Client: Which surface of the target does this minibinder cover?

Consultant: The target is an archaeal thioredoxin domain-containing protein, possibly just one domain of it. The binder's third and fourth helices lie across a mostly helical patch, where exposed nonpolar side chains are bordered by charged ones, and a binder loop reaches toward a neighbouring loop and strand. Every structure and binding effect here is computed, not measured.

Client: These are the starting sequences.

Target: MSEIVELDRERFEEMITRCDKMIIVEFYSNSCRNCMSMEPVYSSLSSEMSDKAVFCRVNAELHQEISMLYGIWSVPTFKFFCRRKPIGEIVGAVNKTILRNTIVDFAQWRDNCVRGATPISYDMTGFA

Binder: GDELRREASRLLKEIEELDKKPPSPEIEKKLRRLMARFLKVAIKVLEEDPEFEEMVENLRKFVEKLEDPNSSGMKGMVVKMLEVLLERIQ

This is the structural model for those sequences.
């Protein structure tokens, strides 16, 4: 079944480079209350939508070098990748419907990641 | 190309040696200058590859912050990020 893959730096590089599905990476911290509230949502979607994406997470406190390289300024942040290229992100906690719909939208763009794709950022921290 | 990659490697070694010294305003100023130079070299290597477009834009923002004498709070993890970045450009 599907499960959320915990990534360190080397596994992060391998995953975004080698995987032929869309990759979702949640950047989180163990002290983040919004990250805790997202855990059941993310876990549920990892099972529901395993055919559309590989669900991953990175501890942003342990791997700040990755966070800095990808411009992760707050947690949780969900970053979407197609073959190494970031194709979008969600900043902040969101409900399940929003996250599901976003995954569907980005999955439709998977085969066109290089051509015509413009990274999209949804900043949800201002909608709370 | 190859000359830019060699320059990045030399800069990182200098940054790492300077980072081992006790902190001072003079050392911090020199670290910021060297880190900005390193990032500018890395940007030149990466900017021709569309795959790295977003990363290059993010790195340009780091350069702006390092060159702003009123900016602060950047140095803790920057060296580790530079190590990862050097691996990417080699």
């Amino acid at each position: 079944m599907s499960e959320i893959v915990e990534l360190d730096r080397e596994r992060f590089e391998e995953m975004i480079t080698r995987c032929d599905k869309m990759i979702i990476v949640e950047f989180y911290s163990n002290s983040c209350r919004n990250c805790m509230s997202m855990e059941p949502v993310y876990s549920s979607l990892s099972s529901e939508m395993s055919d559309k994406a590989v669900f991953c997470r990175v501890n942003a406190e342990l791997h700040q070098e990755i966070s800095m390289l990808y411009g992760i300024w707050s947690v949780p942040t969900f970053k979407f990748f197609c073959r190494r290229k970031p194709i979008g992100e969600i900043v902040g906690a969101v409900n399940k419907t929003i996250l599901r719909n976003t995954i569907v939208d980005f999955a439709q763009w998977r085969d066109n990641c290089v051509r015509g794709a413009t990274p999209i950022s949804y900043d949800m921290t201002g909608f709370a | 190309g190859d000359e830019l990659r060699r320059e990045a490697s030399r800069l990182l070694k200098e940054i790492e040696e300077l980072d081992k010294k006790p902190p001072s305003p003079e050392i911090e100023k020199k670290l910021r200058r060297l880190m900005a130079r390193f990032l500018k070299v890395a940007i030149k290597v990466l900017e021709e590859d569309p795959e790295f477009e977003e990363m290059v834009e993010n790195l340009r923002k780091f350069v702006e912050k390092l060159e702003d004498p009123n900016s602060s709070g950047m140095k803790g993890m920057v060296v580790k990020m530079l190590e990862v970045l050097l691996e990417r450009i080699q």

Each candidate is compared with the best design so far, the reference. What happens with binder Arg88 to Leu?

Consultant: Arg88, in helix 4, forms a salt bridge with target Glu13 and a hydrogen bond to Tyr70. The candidate outperforms the start in silico by a wide margin and becomes the reference. Leucine only grazes target Glu13, Leu69 and Arg84, and binder Glu51 loses its bridge to that arginine. The contacts don't explain the gain, though partly burying a charge may cost more than its bonds repay.

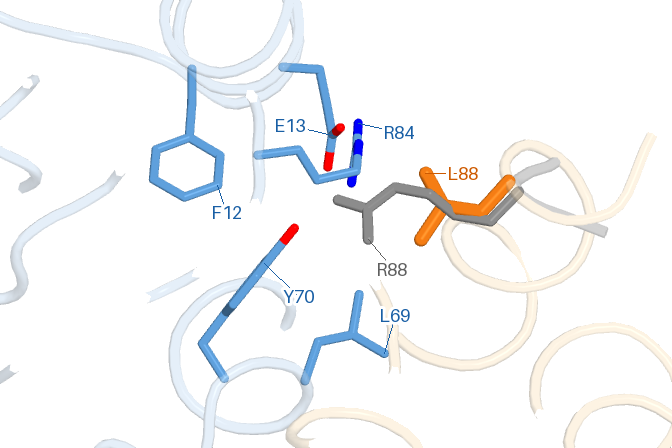
Arg88 to Leu near target Glu13, Tyr70 and Arg84, with the old side chain gray, the new one orange and target residues blue. Throughout, dashed lines are the polar contacts of just the one model drawn; only those that persist from model to model count as bonds in the text.

Client: And binder Met55 to Arg, in helix 3?

Consultant: Met55 rests against target Leu69 and Tyr70. Predicted binding is much weaker, and the complex has no reliable arrangement. A charge is probably hard to accommodate against these largely nonpolar side chains.

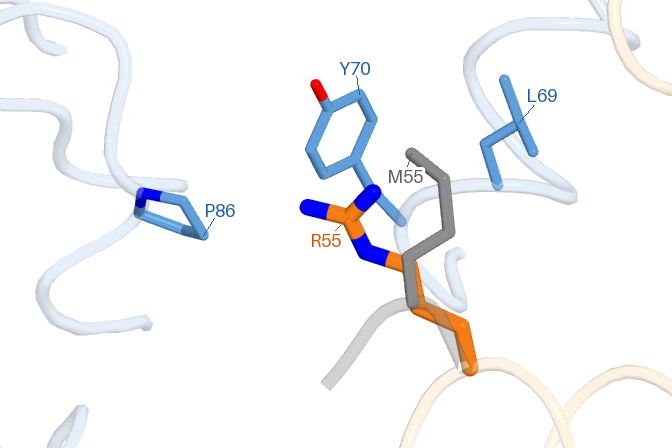
Met55 to Arg, with target Leu69, Tyr70 and Pro86.

Client: What about binder Met81 to Arg, in helix 4?

Consultant: Met81 lies against target Glu65, Met68 and Leu69. The modelled interface deteriorates sharply, leaving the binder's placement uncertain. Although Glu65 offers an opposite charge, the site likely needs a side chain that fits snugly over the two hydrophobic residues.

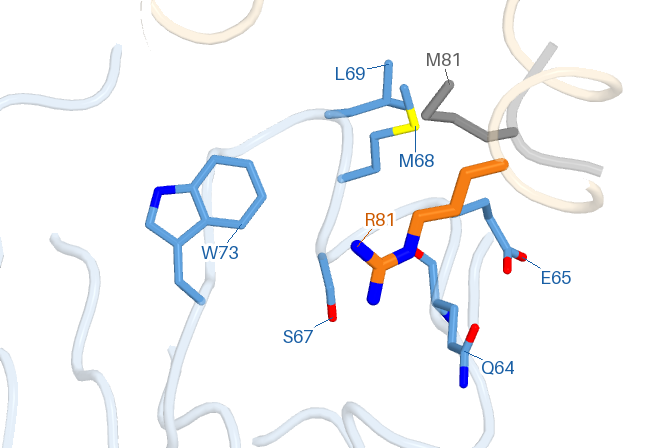
Met81 to Arg, with target Glu65, Met68 and Leu69.

Client: How does binder Glu54 to Asp fare?

Consultant: Glu54, in helix 3, pairs with target Lys79 and touches Pro86. The edit is predicted to be deleterious. Aspartate keeps the proline contact but loses the salt bridge, perhaps because it is one carbon shorter and leaves its charge without a partner.

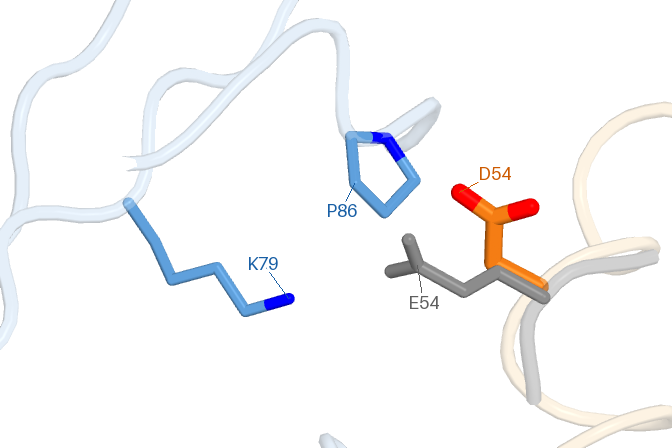
Glu54 to Asp, with target Lys79 and Pro86.

Client: Suppose binder Phe52 goes to Glu.

Consultant: This loop phenylalanine leans on target Arg84. The candidate is inferior by the score. Glutamate does form a salt bridge with that arginine, but binder Met55 slips off target Leu69, and binder Glu54 approaches the like-charged target Glu89. An exposed ion pair seems a poor trade for the ring's broad face.

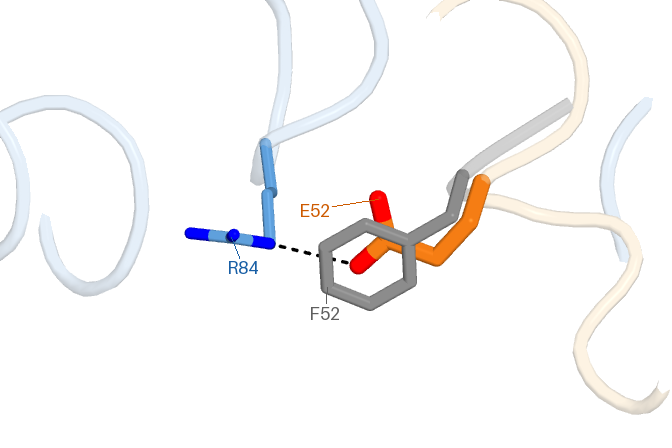
Phe52 to Glu, with target Arg84.

Client: What does binder Glu54 to Ile do?

Consultant: It replaces the partner of target Lys79 and Pro86 with a branched hydrocarbon. This candidate underperforms in silico. Isoleucine still meets Pro86, and binder Glu51 gains contact with target Lys85, but the bridge is gone. Nonpolar bulk apparently offers little at this charged rim.

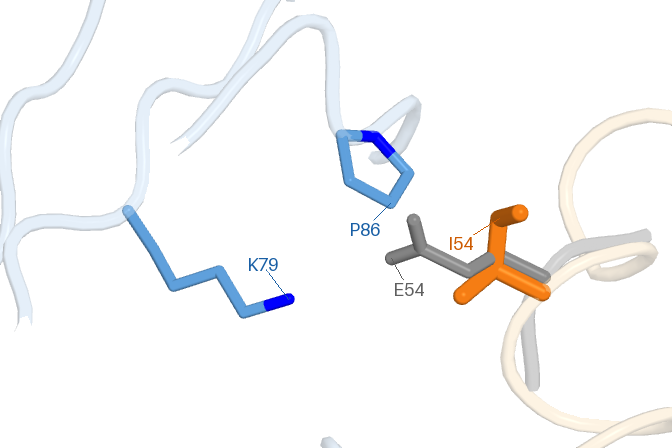
Glu54 to Ile, with target Lys79 and Pro86.

Client: And binder Glu51 to Met, in the loop?

Consultant: In the reference, Glu51 only skims target Arg83, Arg84, Lys85 and Pro86. Predicted binding is weaker with methionine. It settles against Arg84, but removes a negative charge facing a basic stretch, where attraction can plausibly help even without close contact.

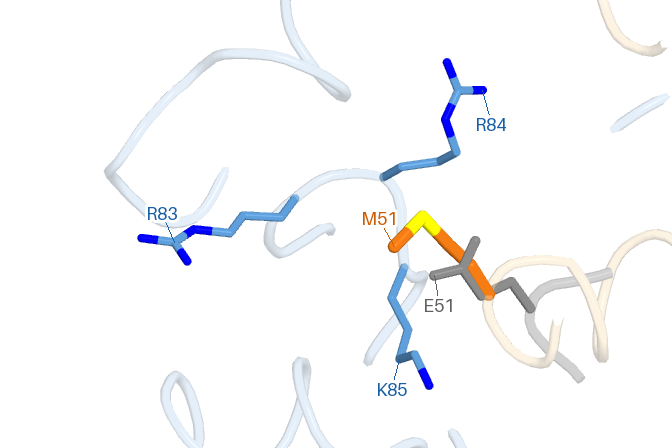
Glu51 to Met, with target Arg83, Arg84 and Lys85.

Client: What follows from binder Asn58 to Leu?

Consultant: Asn58, in helix 3, hydrogen-bonds to the backbone of target Met68 and Leu69. The edit is predicted to be strongly deleterious, and no dependable binding geometry emerges. Leucine is similar in size but cannot make those bonds, which probably fix the helix in place and satisfy polar groups that the interface covers.

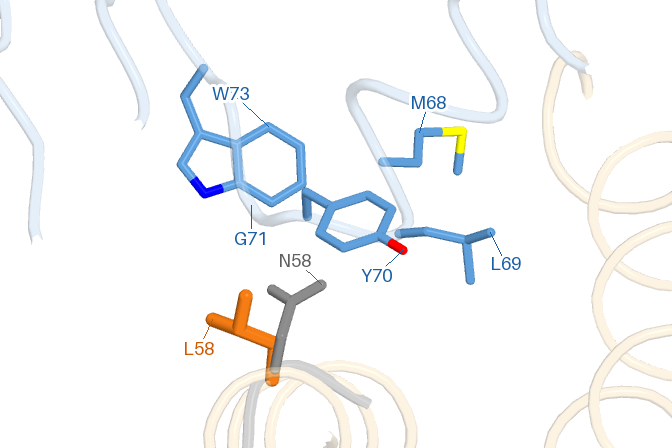
Asn58 to Leu, laid onto the reference's pose, with target Met68, Leu69 and Tyr70.

Client: How about binder Val84 to Ile?

Consultant: Val84, in helix 4, touches target Arg9, Glu65 and Leu69. The modelled interface deteriorates. Isoleucine reaches the same residues, while binder Met81 loses contact with target Glu65. Extra bulk on a stiff, branched side chain may disturb its neighbours without reaching anything new.

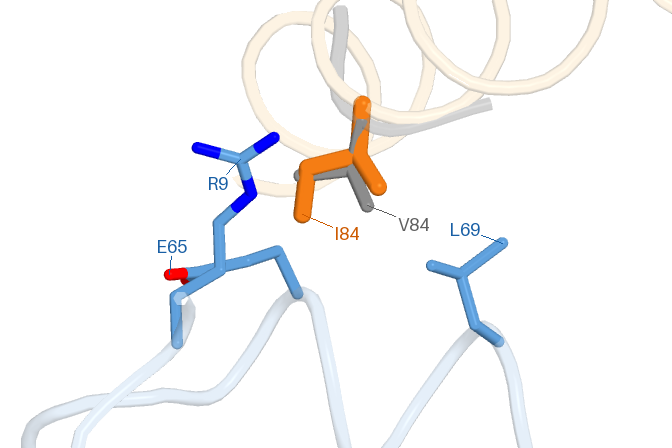
Val84 to Ile, with target Arg9, Glu65 and Leu69.

Client: What is the outcome for binder Glu51 to Asp?

Consultant: Glu51 has only glancing contact with the target stretch from Arg83 to Pro86. The candidate is superior by the score and takes over as the reference. Aspartate sits just as loosely, and binder Val84 loses touch with target Leu69, so the contacts give no explanation. Unlike methionine, it preserves the negative charge.

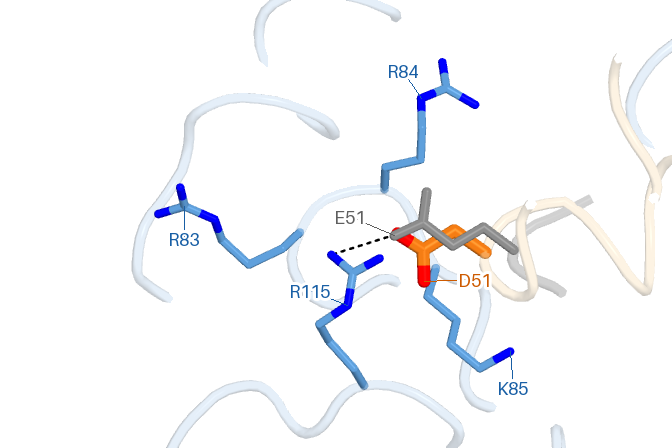
Glu51 to Asp, with target Arg83, Arg84 and Lys85.

Client: And binder Val84 to Met?

Consultant: The valine now touches target Arg9 and Glu65. Predicted binding is stronger, so this edit is carried forward. Methionine keeps both and extends to target Phe12, Glu13, Ile66 and Leu69. Its flexible, unbranched chain likely enters a recess between the target helices that isoleucine cannot reach. Binder Asp49 and Asp51 also gain bridges to target Arg84, although binder Glu87 moves near the like-charged target Glu13.

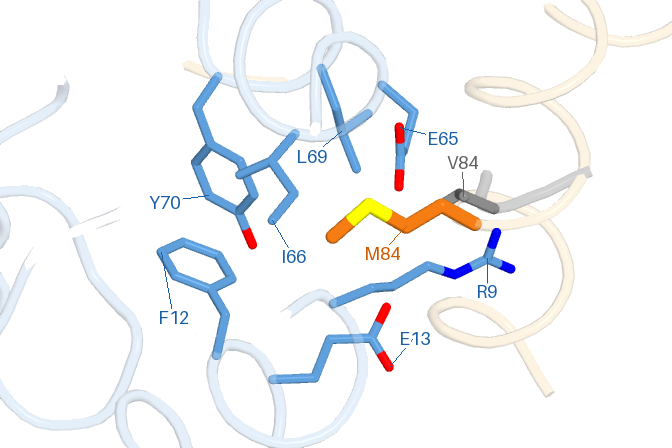
Val84 to Met, with target Arg9, Phe12, Glu13, Glu65, Ile66 and Leu69.

Client: What about binder Leu88 to Ile?

Consultant: Leu88 now just brushes target Tyr70. The edit is predicted to be neutral, and the reference stands. Isoleucine makes contact with target Glu13, and binder Glu87 no longer crowds that residue, but the loop aspartates lose their bridges to target Arg84. These shifts may cancel out.

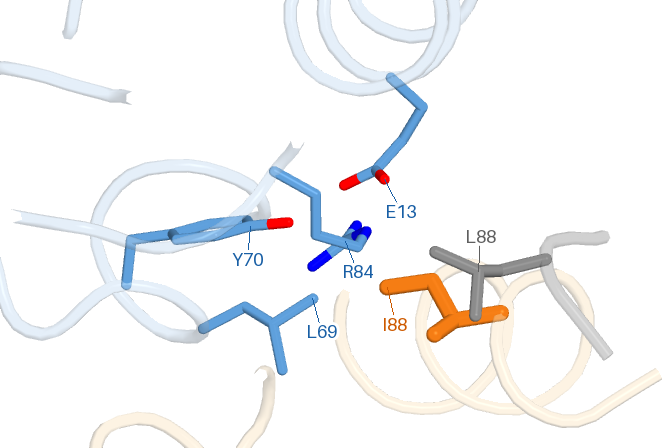
Leu88 to Ile, with target Glu13, Tyr70 and Arg84.

Client: What if binder Phe52 to Tyr, Phe62 to Leu and Leu88 to Ile come together?

Consultant: Phe52 lies against target Arg84, Phe62 in helix 3 covers target Met68 and Trp73, and Leu88 is at the fringe of target Tyr70. The candidate performs about level in silico and is not adopted. Tyr52 adds a hydrogen bond to Arg84, Leu62 keeps the same partners, and Ile88 meets target Glu13. These conservative swaps look tolerable together, though opposing effects could be hidden.

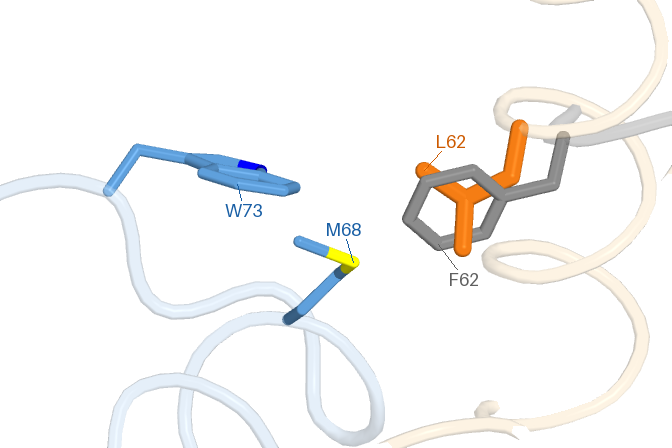
Phe62 to Leu, with target Met68 and Trp73.

Client: And binder Phe62 to Asn alone?

Consultant: That replaces the ring covering target Met68 and Trp73. By the score, the candidate is far inferior. Asparagine hardly reaches either residue, and binder Asp51 loses contact with target Lys85. Set beside the leucine version, this suggests a need for hydrophobic cover, not necessarily an aromatic ring.

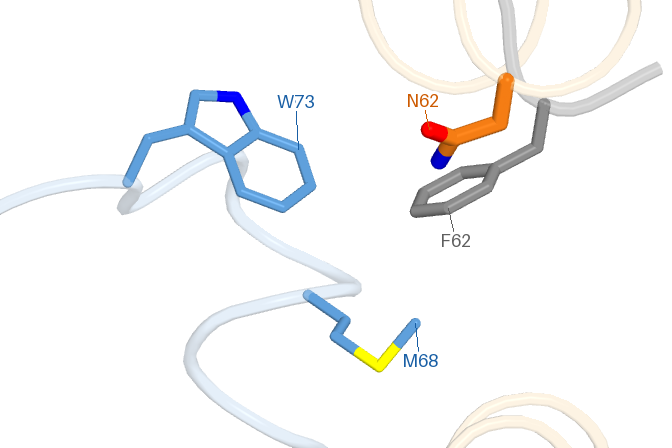
Phe62 to Asn, with target Met68 and Trp73.

Client: How does binder Glu54 to Phe compare?

Consultant: Glu54 still bridges to target Lys79 and touches Pro86. Predicted binding is far weaker. The ring goes to target Tyr70 instead, and binder Asp49, Asp51 and Phe52 all lose hold of target Arg84, though Asp51 picks up Lys85. So large a side chain may push the adjoining loop out of position.

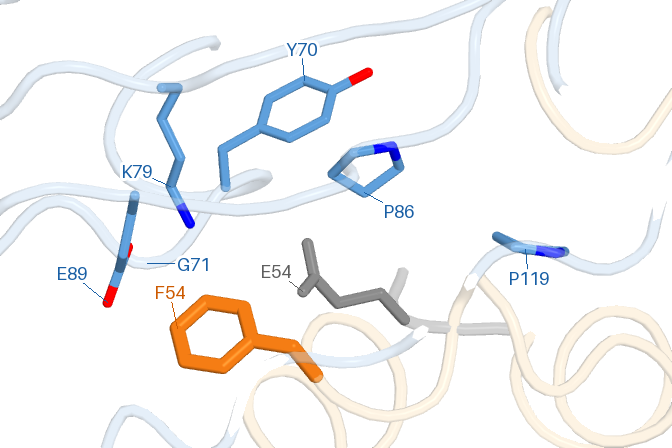
Glu54 to Phe, with target Tyr70, Lys79 and Pro86.

Client: What about binder Asp2 to Ser, Met84 to Val and Leu88 to Arg in one candidate?

Consultant: Asp2, in helix 1, has no lasting target contact, Met84 fills the recess by target Phe12 and Ile66, and Leu88 skims target Tyr70. The combination underperforms badly in silico. Ser2 stays clear of the target, Val84 reaches only target Arg9 and Glu65, and Arg88 regains its bonds to Glu13 and Tyr70. Undoing two earlier gains is the likely cause, but their shares cannot be separated.

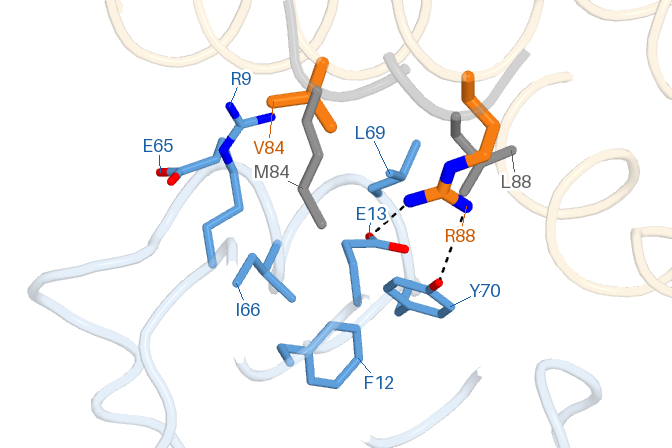
Met84 to Val and Leu88 to Arg, with target Arg9, Phe12, Glu13, Ile66 and Tyr70.

Client: And binder Met74 to Asp?

Consultant: Met74 sits in a loop without any persistent target contact. The modelled interface is essentially unchanged, so the reference stays. Aspartate makes no steady contact either, which presumably explains why such different chemistry passes unnoticed.

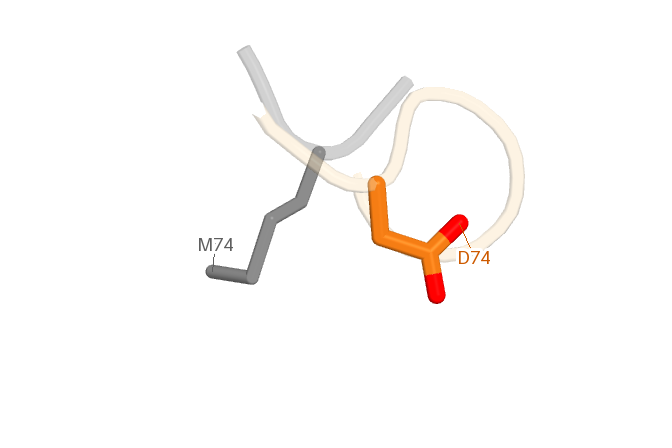
Met74 to Asp, with no target residue near enough to draw.

Client: What happens with binder Glu53 to Lys, Glu54 to Ser and Val78 to Met together?

Consultant: Glu53, in helix 3, has no stable target partner, Glu54 engages target Lys79 and Pro86, and Val78, in helix 4, touches target Met68. The set is predicted to be beneficial and becomes the reference. Neither Lys53 nor Ser54 holds the target, while Met78 keeps the Met68 contact. Binder Asp49, Asp51 and Phe52 switch from target Arg84 to Lys85. A better-seated loop or fuller cover of Met68 might account for the gain, but no single edit can be credited. The Lys79 bridge is evidently dispensable in this combination.

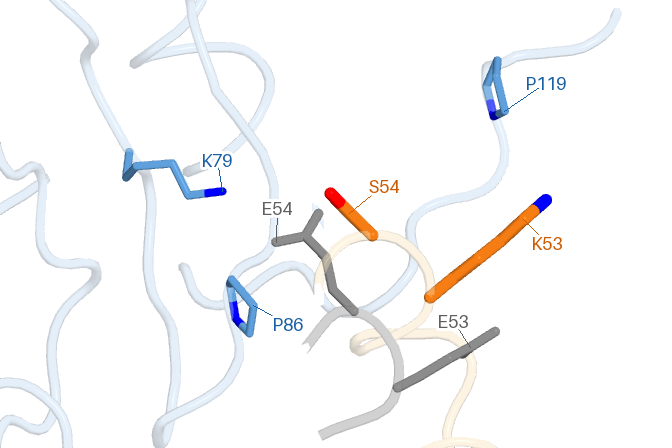
Glu54 to Ser and Glu53 to Lys, with target Lys79 and Pro86.

Client: And binder Met81 to Tyr?

Consultant: Met81 now lies on target Met68 and Leu69. The modelled interface deteriorates greatly. Tyrosine touches both, but binder Asn58 loses its hydrogen bond to the target Leu69 backbone, and binder Met78 comes off target Met68. The rigid ring probably wedges the surfaces apart. Like arginine, it seems too large and polar for this spot.

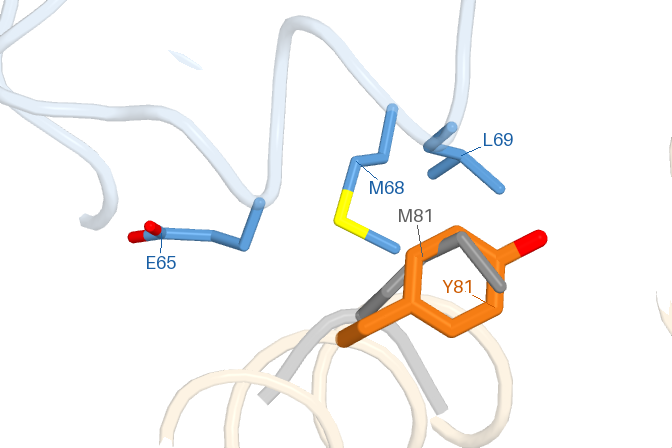
Met81 to Tyr, with target Glu65, Met68 and Leu69.

Client: Which design comes out best overall?

Consultant: The one carrying binder Glu51 to Asp, Glu53 to Lys, Glu54 to Ser, Val78 to Met, Val84 to Met and Arg88 to Leu. Its predicted binding is far stronger than the start's, and its interface is modelled with confidence.

Final binder: GDELRREASRLLKEIEELDKKPPSPEIEKKLRRLMARFLKVAIKVLEEDPDFKSMVENLRKFVEKLEDPNSSGMKGMMVKMLEMLLELIQ

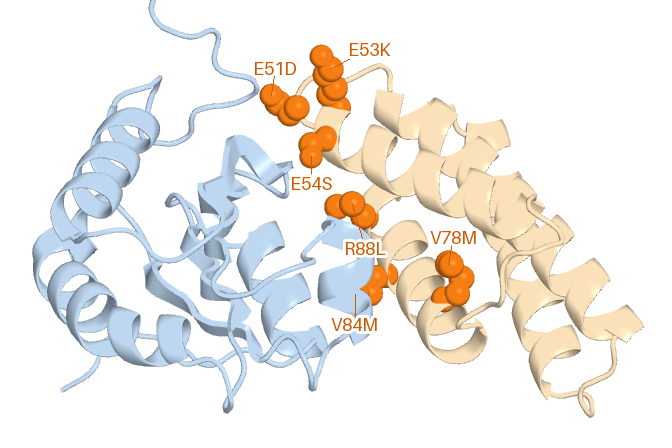
The final complex, with the target pale blue, the binder pale orange and side chains that differ from the start as orange spheres.

Client: So what does this target want from a binder?

Consultant: The predictions favor close hydrophobic cover of target Met68, Leu69, Tyr70 and Trp73. In the binder, that means methionine at 55 and 81 and a sizeable nonpolar residue at 62, supported by Met77, Met78 and Leu85. Within that patch, binder Asn58 supplies hydrogen bonds to the target backbone. Binder position 84 does best with a long, flexible methionine reaching target Phe12 and Ile66, and position 88 with leucine or isoleucine. At the rim, the predictions favor an acidic binder loop, with Asp49 and Asp51 facing target Arg84 and Lys85, and an aromatic residue at 52.

They disfavor arginine at binder positions 55, 81 and 88, a bulky ring at 54 or 81, isoleucine at 84, a small polar residue at 62, and loss of the hydrogen bonds at 58. Position 54 accepts glutamate, or serine alongside its companion edits, but fares poorly with aspartate or isoleucine. An added salt bridge is no guarantee of stronger predicted binding, especially when it comes at the expense of nonpolar fit.